# An antibody Fv against an Lrp/AsnC family regulator

The binder covers a largely polar surface of an Lrp/AsnC family transcriptional regulator from the TACK group, formed by parts of two helices and the neighbouring loops and strands. All structures and effects on binding described here are estimates computed by a model, and none has been measured.

Target sequence: MLEAFIAVSVRPSSTTDLKRSFSANEKIKEVFYVTGEFDFLMKVEAANTFELAKIIEGLRSQEGVENTVTFIVLEKLK

Starting Fv: VH: EVQLVQSGAEVKKPGESLKISCKGSGYSFSNSGIGWVRQMPGKGLEWMGIIYNTDSVTRYSPSFQGQVTISADKSITTAYLQWSSLKASDTAMYYCARGLGGGPDGGSYWGQGTLVTVSS VL: DIVMTQTPLSSPVTLGQPASISCRSSQSLVYKLGNNYLSWLQQRPGQPPRLLIYKNKPADSGVPDRFSGSGAGTDFTLKISRVEAEDVGVYYCMQGLQLPLTFGGGTKVEIK

Computed backbone of the complex, before any changes:
């Protein structure tokens, strides 16, 4: 089981619709609307890298999503 | 490759109904959205609205709210723009677009346009 | 609604010379800490619009390096360093900050 964090940048005009969409997405375990370079930070879990790639592809294809950066968890320290 | 293919040109009379289509391919249509843009002859571009295919929510420009209907059929990856009663002032080129105002990987994709002519 | 005002209406240019197009928004297009949600579109004769510049940067690797975007807040500029015949067309600015999306009135670039 892979854990990953995904930072997502979005077009501002799509933010309301993306908040609704991300909140309804069962594959997203936690999602936060954040300050800084990215607009959302989310935690996902996947059985393997193929499943993770499908989650990322799904996010990147959504209207208003401009970029994603994925951080696969190597070790949980706390 | 992302493609948006629109239905062919239409010549109509005032008062007639019309539904034009925009078929998307080469991407996840059901996870994306389709916007519509009007360009009147010799004029600029006007955003009409968008359908967000994930949940079928539509957003309209105030200028077009109640004037047109935007819809989609995900099973055939096609979006629609529809008038119940055309006016001569509806004569224009109509474009569908994905990623308008931005887009995945910095891209934006447009259909070829559908010319609608409404005259008596 | 954010009003986009574009100047000039027409820009006749000698081949190989620069062109400059201005776009002004009725309110700041800055979102959060610095991104300006302003796009430039190119519409060649008889063709659909094409995204050229997004947030002052080329939209993709297919955009020639003679095109550059600059500006912030409410004032933006599209520059073509050396106009080529293929650059003939109408250029539009567009704001992506909020719905409804709104466009400038367009600037026709043509060879004189």
């Amino acid at each position: 089981m892979l854990e990953a964090f995904i930072a997502v940048s979005v077009r501002p005009s799509s933010t309301t619709d993306l908040k609704r969409s991300f909140s309804a997405n069962e594959k997203i375990k936690e999602v936060f609307y954040v300050t800084g370079e990215f607009d959302f930070l989310m935690k996902v879990e996947a059985a393997n890298t193929f499943e993770l790639a499908k989650i990322i592809e799904g996010l990147r294809s959504q209207e208003g999503v401009e970029n994603t950066v994925t951080f696969i968890v190597l070790e949980k320290l706390k | 490759e992302v493609q948006l293919v629109q239905s062919g040109a239409e010549v109509k009379k005032p008062g007639e109904s019309l539904k034009i289509s925009c078929k998307g391919s080469g991407y996840s249509f059901s996870n994306s959205g389709i916007g519509w843009v009007r360009q009147m002859p010799g004029k600029g571009l006007e955003w009409m609205g968008i359908i967000y295919n994930t949940d079928s929510v539509t957003r309209y420009s105030p200028s077009f709210q109640g004037q047109v209907t935007i819809s989609a059929d995900k099973s055939i990856t096609t979006a629609y723009l529809q008038w119940s009663s055309l006016k001569a002032s509806d004569t224009a080129m109509y474009y569908c677009a994905r990623g308008l105002g931005g887009g995945p990987d910095g891209g934006s994709y447009w259909g070829q346009g559908t010319l609608v002519t409404v005259s008596s | 609604d954010i009003v986009m005002t574009q100047t000039p209406l027409s820009s006749p240019v000698t081949l190989g010379q620069p062109a400059s197009i201005s776009c002004r928004s009725s309110q700041s297009l800055v979102y959060k800490l610095g991104n300006n949600y302003l796009s430039w579109l190119q519409q060649r004769p008889g063709q659909p619009p094409r995204l050229l510049i997004y947030k002052n940067k080329p939209a993709d690797s297919g955009v020639p390096d003679r095109f550059s975007g600059s500006g912030a807040g409410t004032d933006f500029t599209l520059k073509i360093s050396r106009v080529e015949a293929e650059d003939v067309g109408v250029y539009y600015c567009m704001q992506g900050l909020q719905l409804p999306l709104t466009f400038g009135g367009g600037t026709k670039v043509e060879i004189k």

Binder residues carry the prefix VH or VL and are numbered sequentially along each chain, not by an antibody scheme. Residues without a prefix belong to the target. Each variant is built on the running best, initially the starting Fv, and compared with it.

## CDR-H2 and CDR-H1 along the target helices

Variant VH V57D is predicted to be affinity-lowering. The CDR-H2 valine rests against R20, and the aspartate keeps that contact while adding a salt bridge. It also brings a negative charge close to D17. Repulsion, or the cost of taking a polar group out of water, may outweigh both the bridge and the contacts gained elsewhere with R11, E37 and D39. The valine stays.

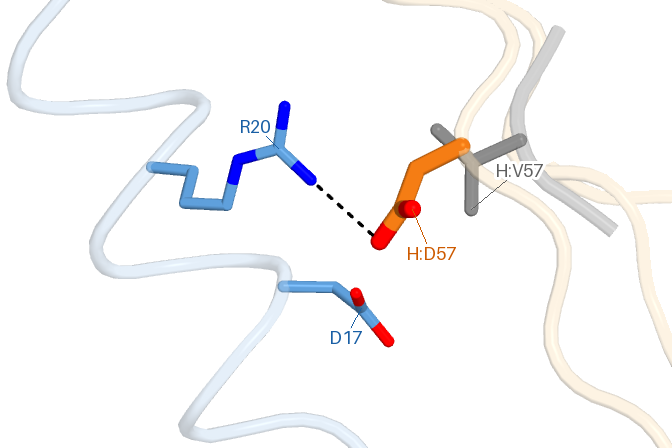
VH V57D is shown with target D17 and R20, with the old side chain in gray, the new one in orange and target residues in blue. These views use one predicted model apiece and draw its polar contacts as dashes; the text follows the consensus of the predictions, so the two can differ.

VH T54I, compared with the running best, is predicted to enhance affinity for the target. The threonine, also in CDR-H2, only grazes S21 and Q62, whereas isoleucine settles against Q62. A larger nonpolar side chain plausibly makes better use of the methylene groups of that glutamine. The edit is carried forward.

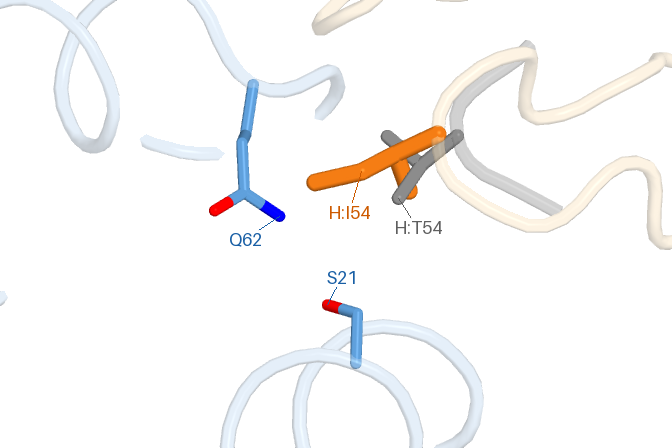
VH T54I is shown with target S21 and Q62.

Swapping in VH D55T is expected to leave the Fv a weaker binder. The CDR-H2 aspartate forms a salt bridge with R20. Threonine lies against R20 and S21 but has no charge to offer, and VH R59 loses its packing against D17. Neutral contact appears to be a poor substitute for the ion pair, and the aspartate is retained.

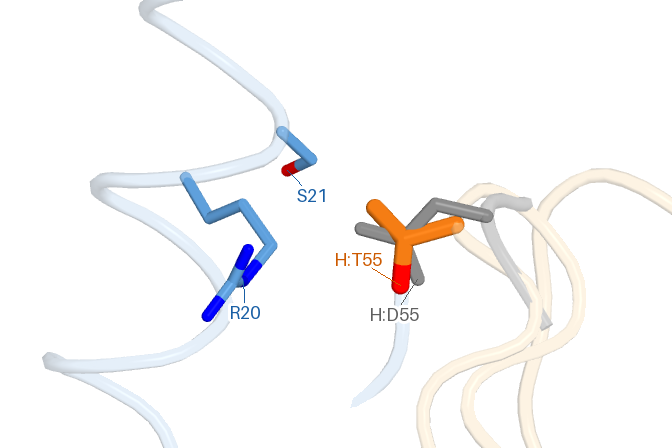
VH D55T is shown with target R20 and S21.

The VH D55Q variant is modelled to bind the target far worse. Glutamine contacts S21 instead of pairing with R20, and VH V57 also loses its hold on that arginine. Giving up both the charge pairing and the neighbouring packing at R20 could account for the size of the drop. The edit is discarded.

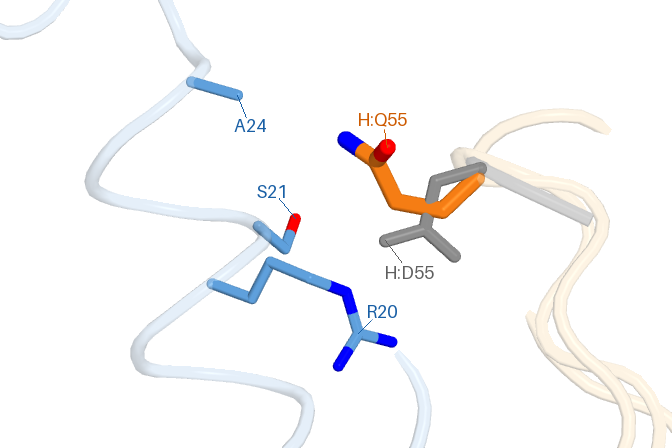
VH D55Q is shown with target R20, S21 and A24.

The binder with VH Y52N is predicted to underperform the running best by a wide margin. The CDR-H2 tyrosine hydrogen-bonds to D17 and lies against both D17 and E63. With asparagine, the model cannot place the binder reliably, so no new contacts can be described. The short amide presumably lacks the reach and surface of the aromatic ring, and the tyrosine is kept.

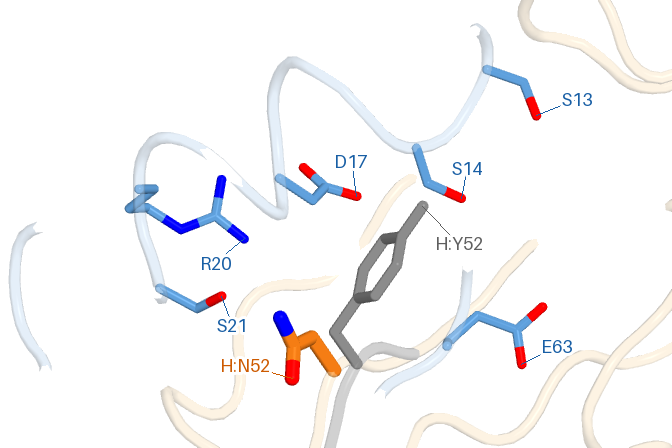
VH Y52N is shown with target S13, S14, D17, R20, S21 and E63.

Variant VH S32M is computed to be affinity-lowering. The CDR-H1 serine makes only glancing contact with S61 and E63. Methionine extends over S61, Q62 and E63, and VH N31 gains a main-chain hydrogen bond with E63. These added contacts do not explain the loss, although confining a long, flexible side chain on a polar surface may carry a cost. The serine remains.

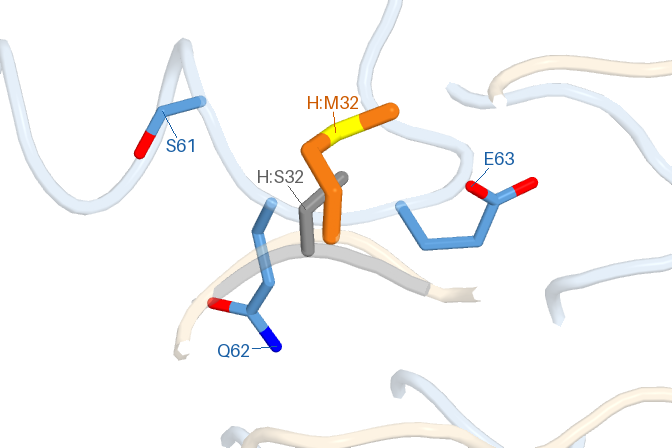
VH S32M is shown with target S61, Q62 and E63.

VH I54N, compared with the running best, is predicted to reduce affinity sharply. Asparagine exchanges the packing of isoleucine against Q62 for a hydrogen bond to S21. Since both threonine and asparagine fare worse than isoleucine, this CDR-H2 position seems to reward nonpolar contact over a polar group that water can satisfy just as well. Isoleucine stays.

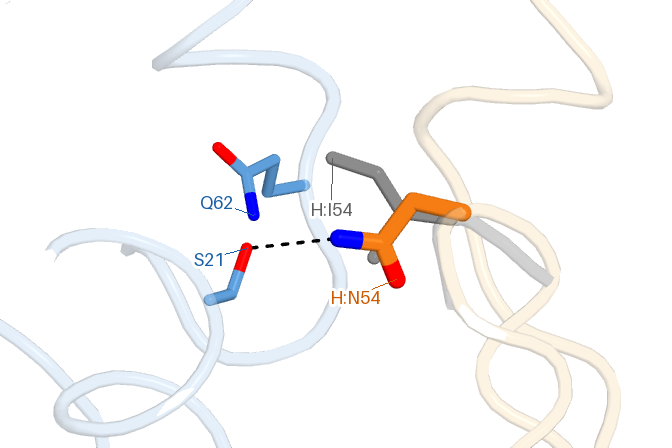
VH I54N is shown with target S21 and Q62.

## CDR-L3 at S13 and CDR-L1 at E37

Swapping in VL L101Y is expected to make the Fv a stronger binder. The CDR-L3 leucine scarcely reaches S13, while tyrosine both presses against it and forms a hydrogen bond to it. Elsewhere, the main-chain bond between VL G96 and S13 is lost, along with the bond from VL Y31 to Y33 and the packing of VH R59 against D17. The longer, hydroxyl-tipped side chain apparently more than compensates. The edit joins VH T54I in the running best.

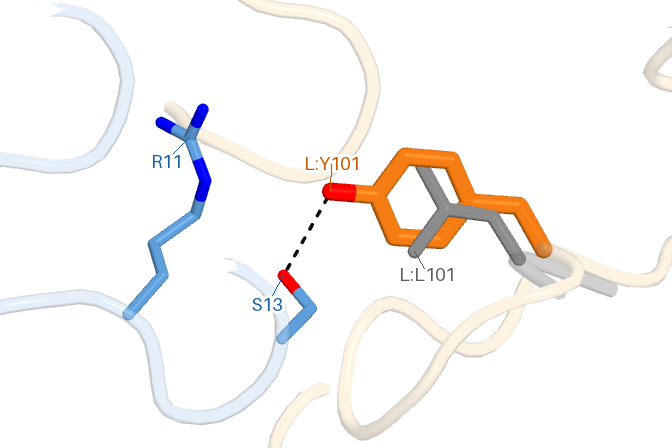
VL L101Y is shown with target R11 and S13.

The VL L33N variant is modelled to bind worse. In CDR-L1, leucine sits against E37, whereas asparagine merely brushes G36. The adjacent VL K32 loses its hydrogen bonds to the backbone of G36 and F38, and VL Y31 switches its hydrogen bond from D39 to Y33. A looser grip by these neighbours may be responsible, despite a salt bridge gained between VH D105 and R60. The edit is not kept.

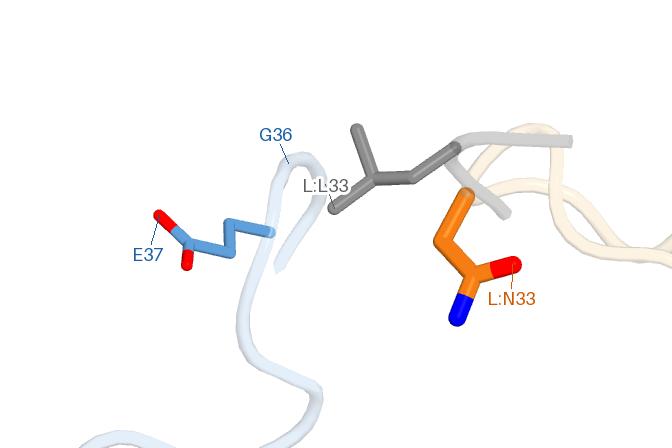
VL L33N is shown with target G36 and E37.

The binder with VL L33E is predicted to roughly match the running best. Glutamate gives up the contact with E37 and finds no lasting partner on the target. VL K32 loses its bond to the backbone of V34 but gains packing against G36. The leucine contact therefore looks dispensable, which suggests that the asparagine result has more to do with its effect on neighbouring residues. The running best keeps leucine.

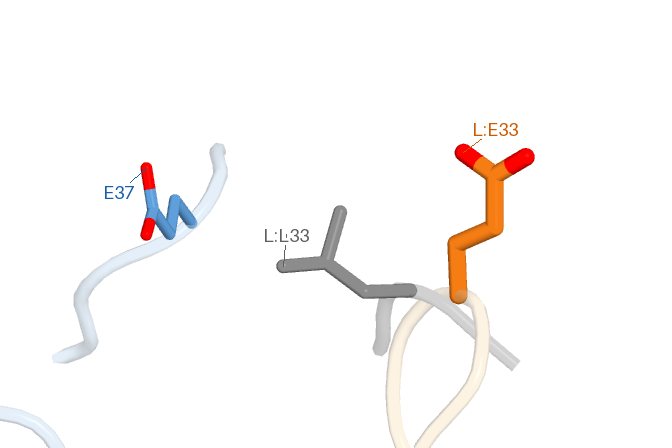
VL L33E is shown with target E37.

## CDR-H3 beside E63

Variant VH G99D is predicted to be strongly affinity-lowering. The glycine lies just within reach of R11 and E63. Aspartate makes a backbone hydrogen bond to E63 but also places its carboxylate near that acidic side chain. Charge repulsion is a likely cause, perhaps together with the loss of glycine's backbone freedom, and new contacts elsewhere with R11, Y33 and E66 do not rescue the variant. Glycine is retained.

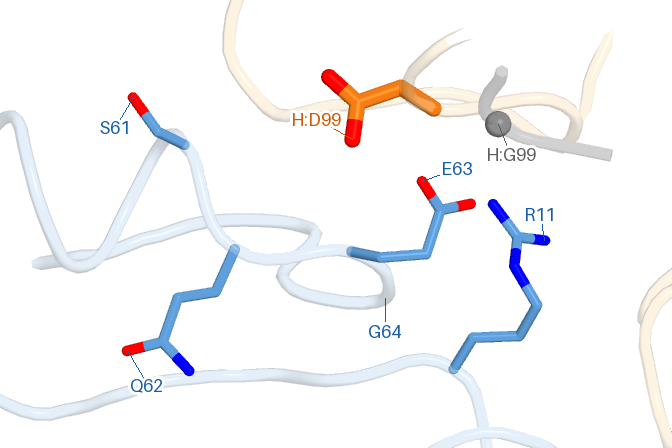
VH G99D is shown with target R11, S61, Q62, E63 and G64.

## CDR-L3 and CDR-H2 from S13 to R20

VL L99T, compared with the running best, is predicted to reduce affinity. The CDR-L3 leucine rests on S13, and the shorter threonine hardly meets it. With no other contacts changing, the simplest reading is that this position needs enough bulk to reach the target helix. The edit is dropped.

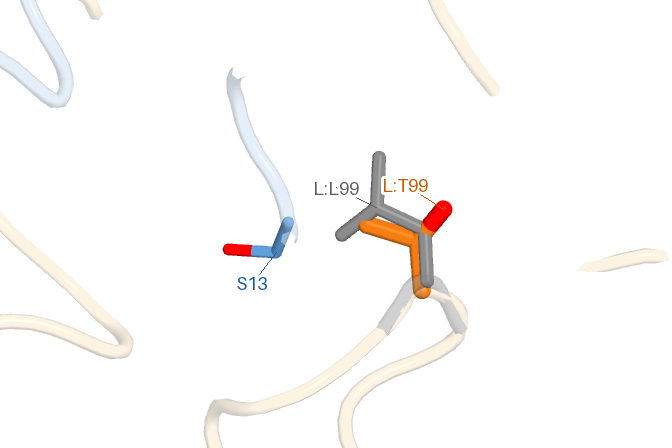
VL L99T is shown with target S13.

Swapping in VH V57S is expected to leave the Fv a weaker binder. Serine replaces the packing of valine against R20 with a hydrogen bond to the same residue. Like aspartate at this position, it gains a polar interaction and still does worse. Both results suggest a preference for nonpolar contact, which the long aliphatic stem of an arginine can provide. Valine again stays.

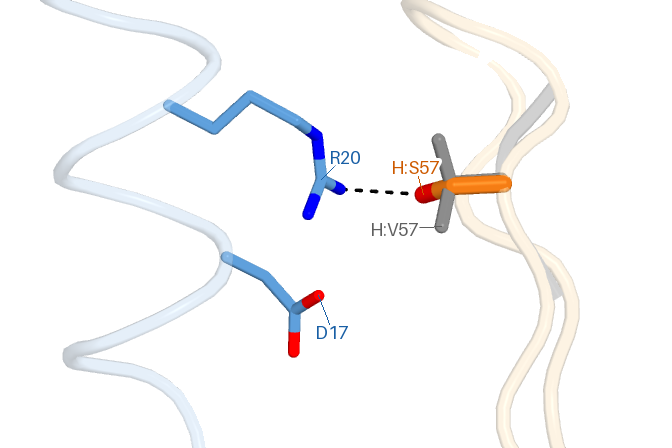
VH V57S is shown with target D17 and R20.

The VL L99Y variant is modelled to bind the target better. Tyrosine lies against S13 as leucine does, while VH Y52 gains a hydrogen bond to S14 and VL G96 loses a backbone hydrogen bond to S13. The order of threonine, leucine and tyrosine is consistent with a benefit from a broader surface against the helix, though the new bond to S14 may also contribute. The edit is carried forward alongside VH T54I + VL L101Y.

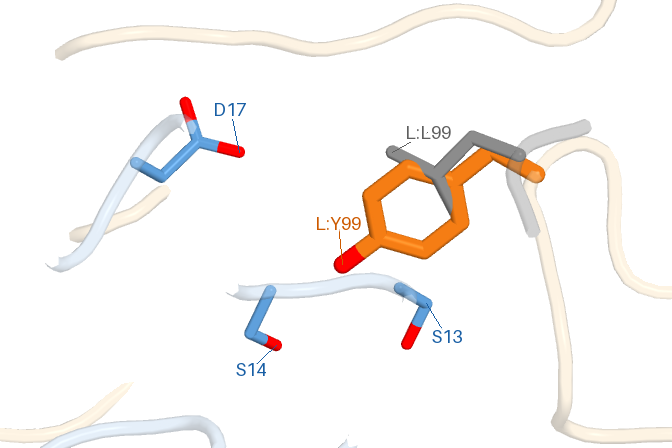
VL L99Y is shown with target S13, S14 and D17.

The binder with VH D55W is predicted to fall far short of the running best. Tryptophan removes the charge that pairs with R20 and introduces a bulky ring. The model gives no dependable arrangement for this complex, so crowding is only a conjecture. Loss of the negative charge is common to threonine, glutamine and tryptophan here, making it the likeliest shared cause. Aspartate is kept.

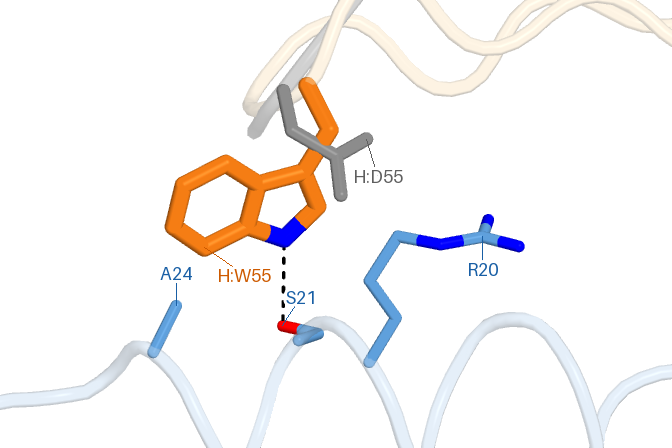
VH D55W is shown with target R20, S21 and A24.

## The VL loops around P12

Variant VL L97H is computed to be roughly affinity-preserving. Leucine and histidine at this CDR-L3 position both sit against P12 and make the same main-chain hydrogen bond with S13. The tolerance probably arises because that bond needs no particular side chain and either residue can cover the proline. Added contacts elsewhere with R11 and D39 bring no evident benefit, and leucine remains.

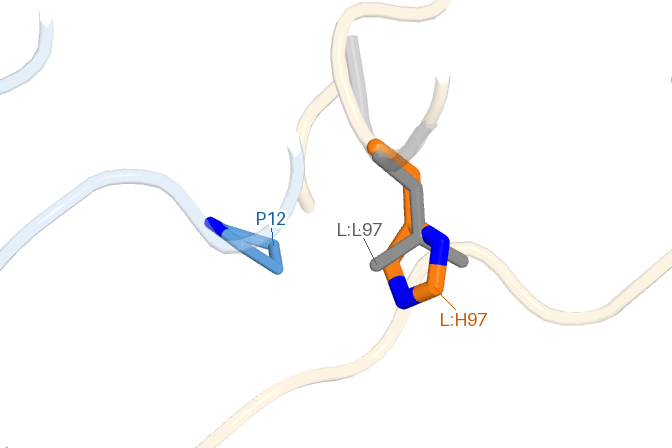
VL L97H is shown with target P12.

VL Y31P, compared with the running best, is predicted to reduce affinity greatly. The CDR-L1 tyrosine lies against P12 and hydrogen-bonds to D39, whereas proline retains only a faint contact with P12. VL K32 loses its bonds to the backbone of V34 and F38. Changes also reach the other chain, where VH I54 shifts from Q62 to S21 and hydrogen bonds form to S61 and R11. Proline probably both removes a favorable ring-to-ring contact and distorts the loop through its constrained backbone. The tyrosine stays.

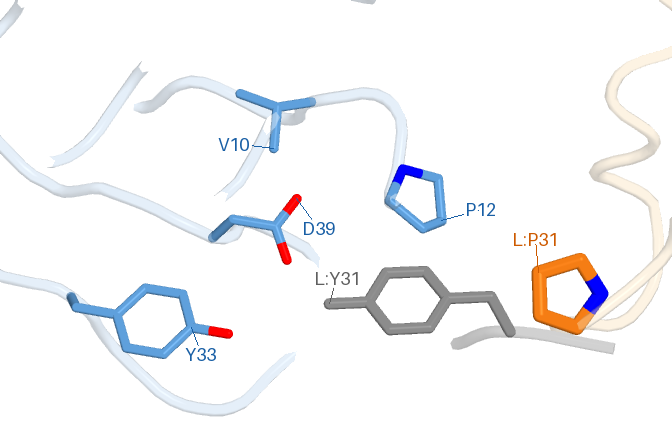
VL Y31P is shown with target V10, P12, Y33 and D39.

## The interface as a whole

The best design overall is VH T54I + VL L99Y + VL L101Y. It is predicted to bind far better than the starting Fv, and its interface is modelled with confidence.

Final Fv: VH: EVQLVQSGAEVKKPGESLKISCKGSGYSFSNSGIGWVRQMPGKGLEWMGIIYNIDSVTRYSPSFQGQVTISADKSITTAYLQWSSLKASDTAMYYCARGLGGGPDGGSYWGQGTLVTVSS VL: DIVMTQTPLSSPVTLGQPASISCRSSQSLVYKLGNNYLSWLQQRPGQPPRLLIYKNKPADSGVPDRFSGSGAGTDFTLKISRVEAEDVGVYYCMQGLQYPYTFGGGTKVEIK

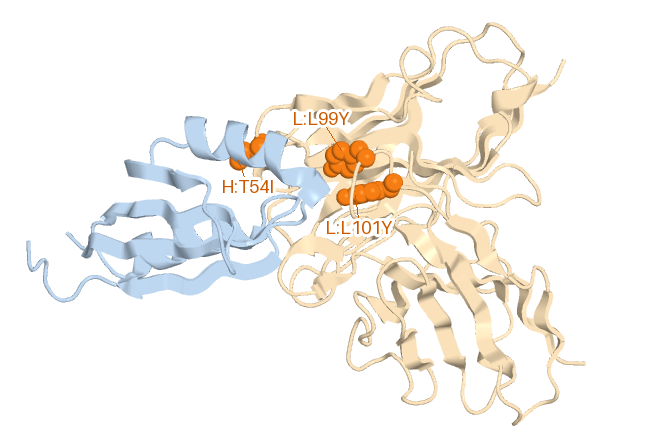
The whole final complex is shown with the target in pale blue, the binder in pale orange and the side chains that differ from the start as orange spheres.

On the VH side, the predictions favor an interface carried by CDR-H2. VH D55 supplies a negative charge for R20, and VH Y52 supplies a ring against D17 and E63 together with hydrogen bonds to S14 and D17. Beside them, branched nonpolar side chains do best among those tried, with VH I54 against Q62 and VH V57 against R20.

On the VL side, they favor tyrosines around the start of the target helix: VL Y31 at P12 and D39, and VL Y99 and VL Y101 at S13. VL 97 accepts histidine, and VL 33 accepts glutamate but not asparagine. Salt bridges from VL K32 to D39, VL K55 to E66 and VH R59 to D17 are also part of the modelled interface, although no edit tests them directly.

The predictions argue against acidic residues at VH 57 and VH 99, next to the target's own D17 and E63, and against neutral replacements at VH 55. They also disfavor small polar side chains at VH 52, VH 54, VH 57 and VL 99, methionine at VH 32, and proline at VL 31. Polar as this surface is, the predictions favor keeping the charge pair at R20 and extending close side-chain packing, without trading that packing for a hydrogen bond.